An arginine on a strand of the toxin YoeB, from the Microgenomates group, was the most distinctive residue of this site, ringed by acidic side chains from a helical, 94-residue minibinder. The site also included a basic helix and a histidine-proline-glycine patch.

Target sequence: MEILPLSEKVKNKIEKQGLRRKFDKQTKLLINNLKHPGLNIELLEPREYGIYSFRIDIKHRALFVFRPDKQAVEILAITLHYR

Starting binder: GMSREEKIKKAKELLKEAIRLRKKFADYEVFKQYPSQSKVLKEEVAFVIDSGDDEALDYLLYFLDELLADEDEDKMDALEELYQYLEKFVKENQ

This is the structural model for those sequences.
Amino acid sequence: MEILPLSEKVKNKIEKQGLRRKFDKQTKLLINNLKHPGLNIELLEPREYGIYSFRIDIKHRALFVFRPDKQAVEILAITLHYR
Amino acid sequence: GMSREEKIKKAKELLKEAIRLRKKFADYEVFKQYPSQSKVLKEEVAFVIDSGDDEALDYLLYFLDELLADEDEDKMDALEELYQYLEKFVKENQ
């Protein structure tokens, strides 16, 4: 599994929130094993859009989509997770 | 690699750290949703071990090992990950 180059918006959000270390840790898990429970991957509603999330830390999630070949993901956004 | 017996021994040793950290972080809001009694962590870890699921044991060790982080913020995050893992595993294997 590969991760496409991050947009400037996503890079800036990671830096401003101090998430670089946690994000890099979690993307290594994603590349190695999509089923790793530390990712806590969820398919978001509406499900037909194919937008997923993975855990960064207690408060933050990354939103992503799979490329059509399922060999890469594109990170769309970094958001807060209330639960 | 480690044998199953060695993995179990390591998990039981690291469980002591999980219990210590749960007490240390007792007043944080994120942990009020999780049981405070050490007996609960002991029982849930035992449930993973007794399941016989080798992959589940490897994941358990991953989360327990994360508790050895240098910074308290990282230890607190790791502890919440451990609770989330244990609760999901128990729910899915009832």

All structures and binding outcomes described here were computed, not measured. Each mutant was built on the best design so far, called the parent, and edits always refer to the binder. At the start, binder helix 5 lay against that arginine, the target's R55, while aromatic residues on helix 4 covered the target's H36, P37 and G38.

## Mutant 1: D77R

The binder's D77, on helix 5, formed a salt bridge with target R55, rested against D57 and I58, and hydrogen-bonded to the I58 backbone. With arginine there, the mutant underperformed in silico. It could not be placed reliably on the target, perhaps because a long, positive side chain fitted poorly beside R55.

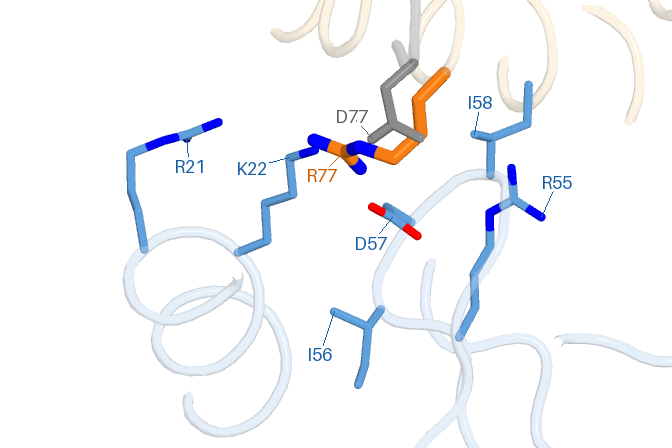
D77R beside target R55, D57 and I58, with the old side chain gray, the new one orange and target residues blue. In every panel, a dashed line is a polar contact in that particular model; the text counts only contacts that most of the models share.

## Mutant 2: F63S/M76D/D77I

Binder F63 on helix 4 covered target P37 and G38, M76 on helix 5 had no consistent partner, and D77 met target R55, D57 and I58. The calculation disfavored the combined replacement, and the binding geometry was uncertain. Losing either the aromatic ring or the polar contacts at 77 could have mattered, but the edits could not be separated.

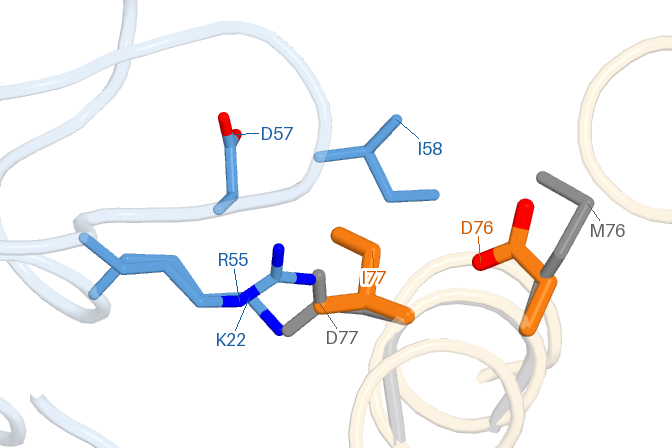
D77I and M76D, overlaid on the parent's pose, near target K22, R55, D57 and I58.

## Mutant 3: D77N

This edit exchanged the carboxylate facing target R55, D57 and I58 for an amide of similar size. The mutant outperformed the parent by a wide margin in silico and took its place.

N77 hydrogen-bonded to R55 and the I58 backbone and still lay against D57. The salt bridge to target K22 passed from binder D74 to E73. Asparagine probably kept the useful polar contacts while removing repulsion from the acidic D57, a reminder to judge a salt bridge together with its neighbors.

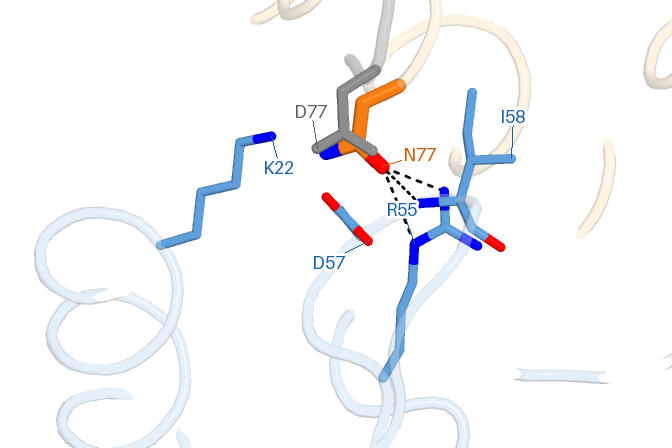
D77N with target K22, R55, D57 and I58.

## Mutant 4: Q33E/N77D/Y85F

Binder Q33 on helix 2 only grazed target R83, N77 held its hydrogen bonds to target R55 and I58, and Y85 on helix 5 leaned on target P37. Together the edits were predicted to be very damaging.

E33 and F85 kept the contacts of their predecessors. D77 paired with target K22 and R55, and binder D74 took over from E73 at K22. Given mutant 3, the negative charge restored beside target D57 was the likeliest cause, although it was not isolated here.

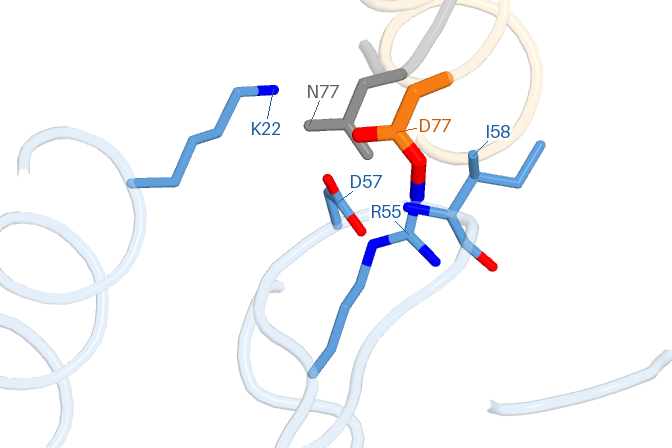
N77D among target K22, R55, D57 and I58.

## Mutant 5: Y59F

On helix 4, binder Y59 hydrogen-bonded to target N33 and laid its ring against H36 and P37. Removing its hydroxyl was strongly disfavored by the calculation. F59 retained the ring contacts but lost the bond to N33, which suggested that this polar link contributed substantially.

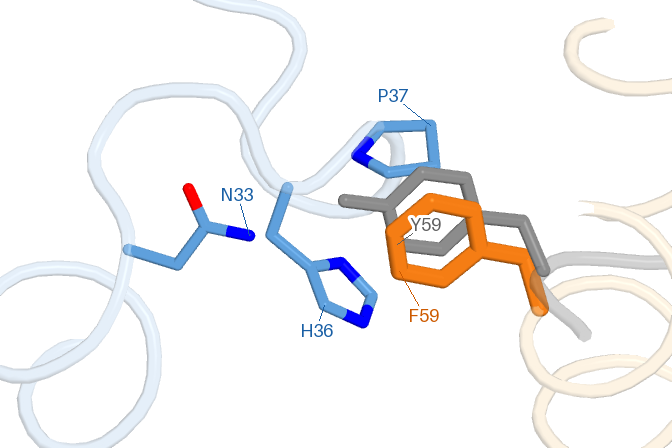
Y59F next to target N33, H36 and P37.

## Mutant 6: E80Q

The binder's E80, on helix 5, made a salt bridge to target R55 and touched I58. The glutamine version was far inferior by the score, and no dependable complex emerged. The charge seemed to be needed here: an acid-to-amide swap had opposite effects at 77 and 80, only a helical turn apart.

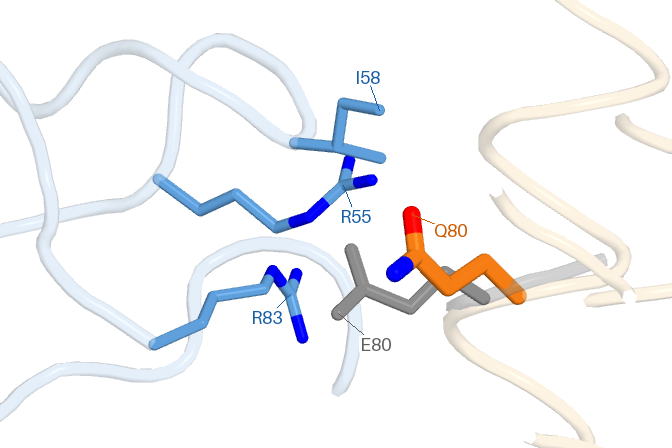
E80Q with target R55, I58 and R83.

## Mutant 7: F63L

The ring of binder F63 sat over target P37 and G38. Leucine in its place was predicted to be very harmful, and the binder's position was left unresolved. A flat ring may cover proline and the exposed backbone of glycine in a way that a smaller, branched side chain cannot.

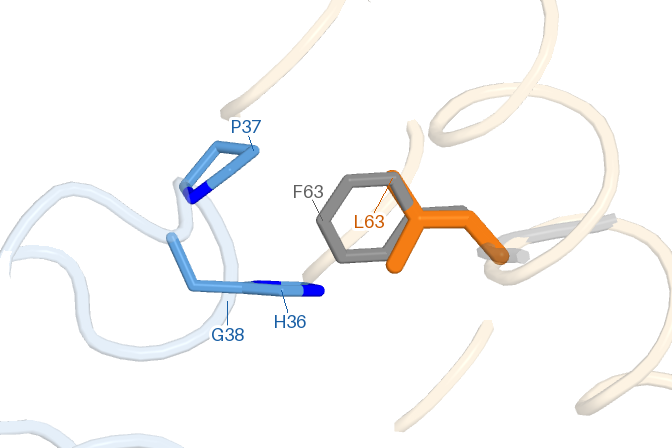
F63L, superimposed on the parent's pose, by target H36, P37 and G38.

## Mutant 8: E80D

Here the acid that met target R55 and I58 was shortened by one methylene. The edit was predicted to be advantageous, and the parent now carried D77N/E80D. D80 kept those contacts and added a salt bridge to target R83. The shorter side chain apparently held its charge where both arginines could reach it.

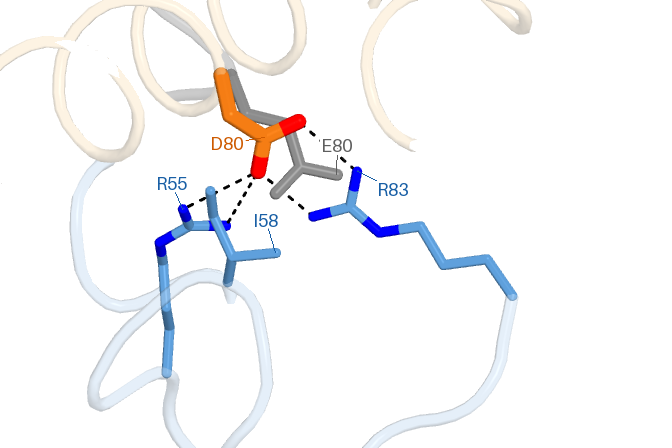
E80D alongside target R55, I58 and R83.

## Mutant 9: Q84G

Binder Q84, on helix 5, made only glancing contact with target N40 and R83. With glycine, the mutant underperformed badly in silico. G84 had no lasting partner, but the loss of such faint contacts hardly explained so large a drop. Glycine may have loosened this part of the helix.

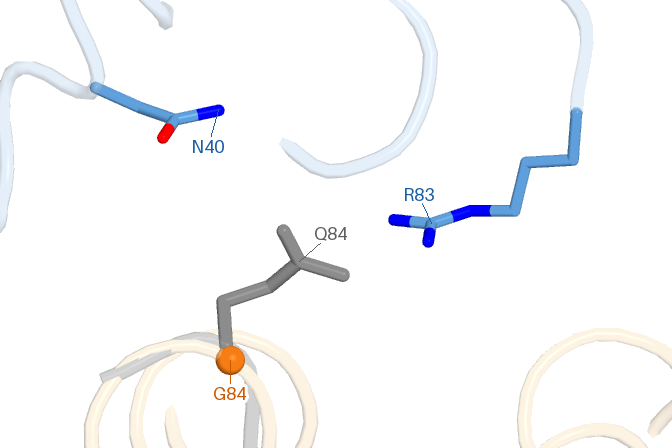
Q84G near target N40 and R83.

## Mutant 10: Q84F

The same glutamine, at the fringe of target N40 and R83, became phenylalanine. This mutant was inferior to the parent by the score, even though F84 settled against R83. Taken with the glycine result, this hinted that the position suited a polar, helix-friendly side chain more than added bulk.

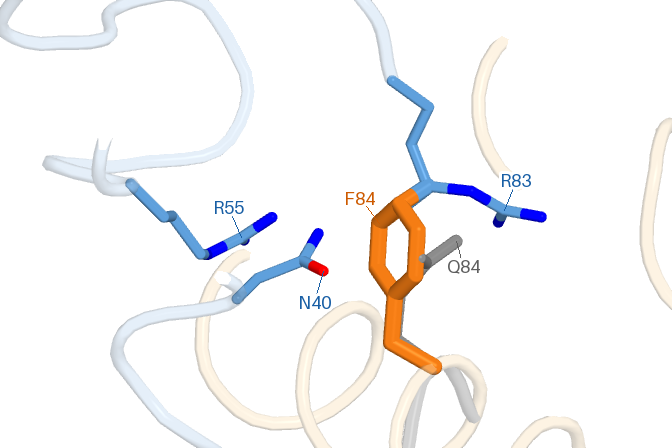
Q84F with target N40, R55 and R83.

## Mutant 11: E81Y

Binder E81, on helix 5, lay along target R55 and paired with its charge. The calculation heavily disfavored tyrosine and gave no trustworthy arrangement of the complex. Crowding by the ring and loss of the salt bridge were both possible causes.

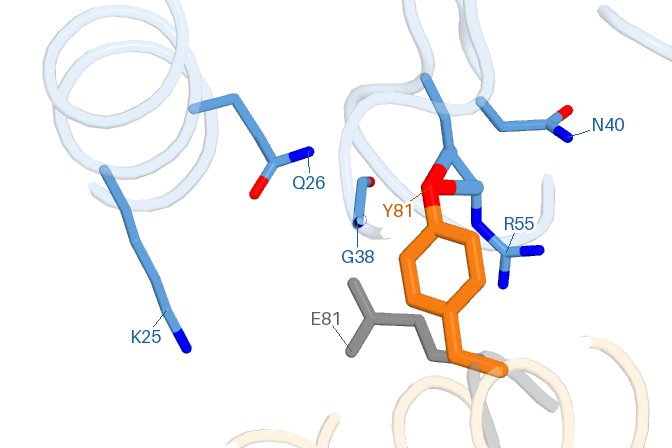
E81Y amid target K25, Q26, G38, N40 and R55.

## Mutant 12: Y59W/E73D/D74Q

Binder Y59 engaged target N33, H36 and P37. On helix 5, E73 formed a salt bridge with target K22 while lying near the like-charged D57, and binder D74 paired with target R21. The mutant with all three replaced was far inferior by the score.

W59 stayed on H36 and P37 without the N33 hydrogen bond, D73 held no stable contact, and Q74 merely brushed R21. The missing bond echoed Y59F, though the lost salt bridges could also have contributed.

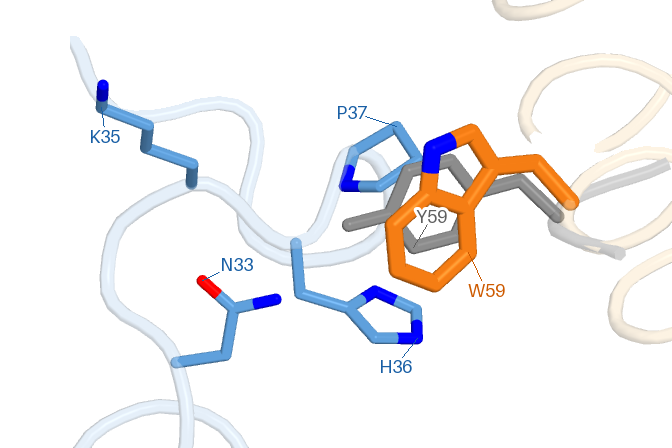
Y59W beside target N33, K35, H36 and P37.

## Mutant 13: E66Y

From helix 4, binder E66 reached target K25 to form a salt bridge. Tyrosine was predicted to be severely damaging. The model did not settle on a binding mode, plausibly because a bulky neutral ring could not replace the charge pairing with the lysine.

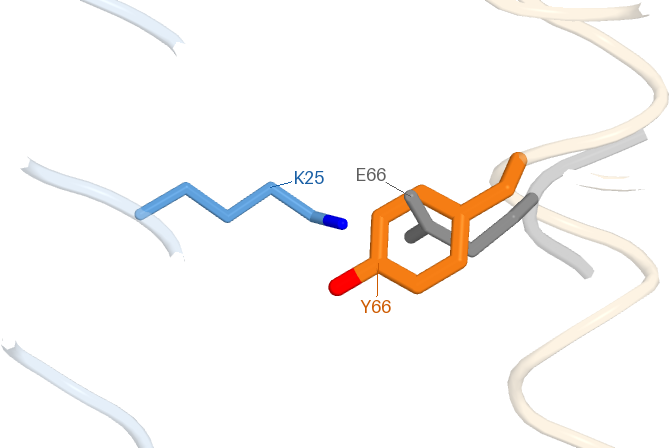
E66Y, laid over the parent's pose, with target K25.

## Mutant 14: N77H

Binder N77 nestled against target D57 and hydrogen-bonded to R55 and the I58 backbone. The histidine mutant greatly underperformed in silico, and its placement was unclear. Avoiding negative charge was apparently not enough, and the position probably also needed the compact shape and bonding geometry of asparagine.

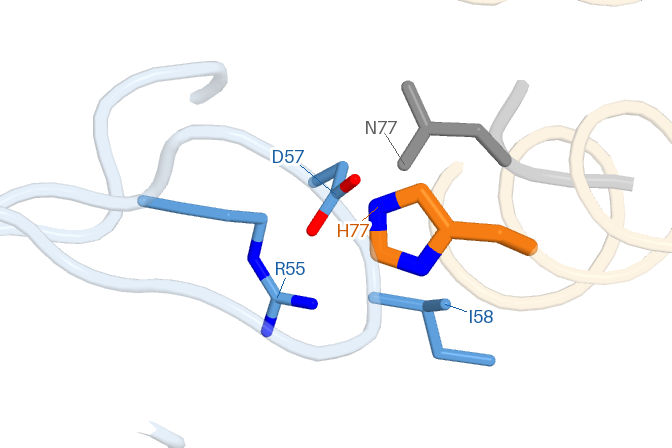
N77H facing target R55, D57 and I58.

## Mutant 15: Y62A

In the parent, Y62 on helix 4 rested against target H36. Trimming it to alanine was sharply disfavored by the calculation. No convincing docked structure resulted, and a methyl group was presumably too small to cover the histidine.

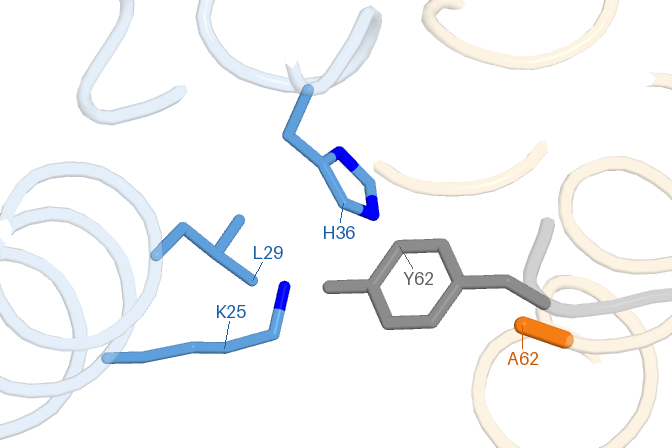
Y62A, mapped onto the parent's pose, near target K25, L29 and H36.

## Mutant 16: Y85F

Binder Y85 leaned on target P37. Removing its hydroxyl was predicted to be harmless, with essentially no change, and the parent was retained. F85 still met P37, and binder Y62 picked up contact with target L29. Unlike at 59, the ring alone seemed sufficient, which also made Y85F an unlikely culprit in mutant 4.

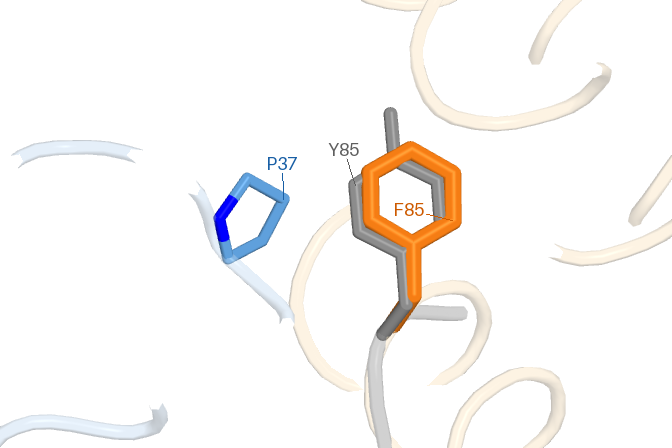
Y85F against target P37.

## Mutant 17: E73D/D74W/E81G

These helix 5 acids all formed salt bridges with the target: E73 with K22, D74 with R21, and E81 with R55. The mutant was superior by the score and became the parent.

D73 kept the K22 bridge and no longer sat close to target D57. W74 spread across target R21, K22 and K25, while G81 scarcely reached R55. Binder E71, in a loop, gained a salt bridge to R21, and binder Y62 contacted target L29.

Tryptophan can lie along the hydrocarbon stems of arginine and lysine, which may have offset the loss at 81, but no edit could be credited alone. That the E81 bridge was dispensable here suggested that bulk had been part of the trouble with E81Y.

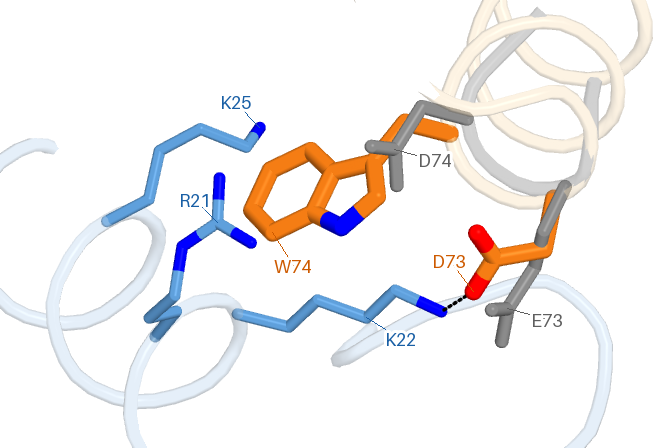
D74W and E73D with target R21, K22 and K25.

## The resulting design and what the target favored

Mutant 17 was the best design overall. It carried E73D/D74W/D77N/E80D/E81G and far outperformed the start in silico.

Final binder: GMSREEKIKKAKELLKEAIRLRKKFADYEVFKQYPSQSKVLKEEVAFVIDSGDDEALDYLLYFLDELLADEDDWKMNALDGLYQYLEKFVKENQ

Its interface was predicted with confidence. In this model, binder V30 and M76 also lay against target I58, and further hydrogen bonds joined binder Y34, Y62 and Q84 to target R83, K25 and R55, respectively.

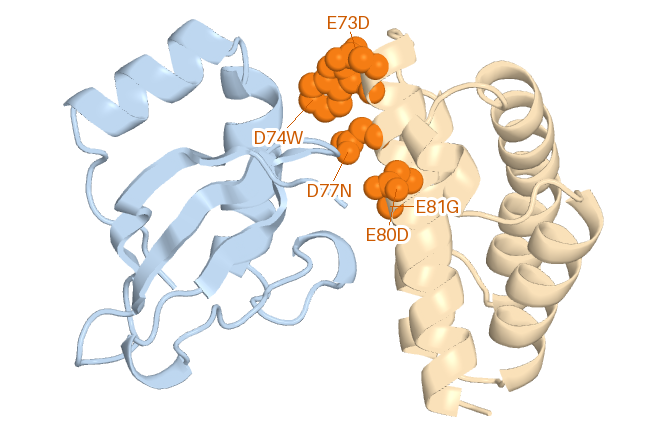
The whole final complex, with the target pale blue, the binder pale orange and side chains that differ from the start as orange spheres.

Around the target's R55, the predictions favored a small neutral amide at binder position 77, a short acid at 80 and glutamine at 84. Over the target's surface from N33 to G38, they favored aromatic rings: tyrosine with its hydroxyl at binder position 59, tyrosine at 62, phenylalanine at 63, and either at 85. Facing the target's basic helix, they favored an acid at 66 and, as a set that included glycine at 81, aspartate at 73 and tryptophan at 74.

The calculations argued against charge or bulk at 77, neutralizing 80, tyrosine at 66 or 81, glycine or phenylalanine at 84, and removing the rings at 62 or 63. Although the site was rich in positive charge, binder acids appeared most useful where they reached a lysine or arginine while staying clear of the target's own D57.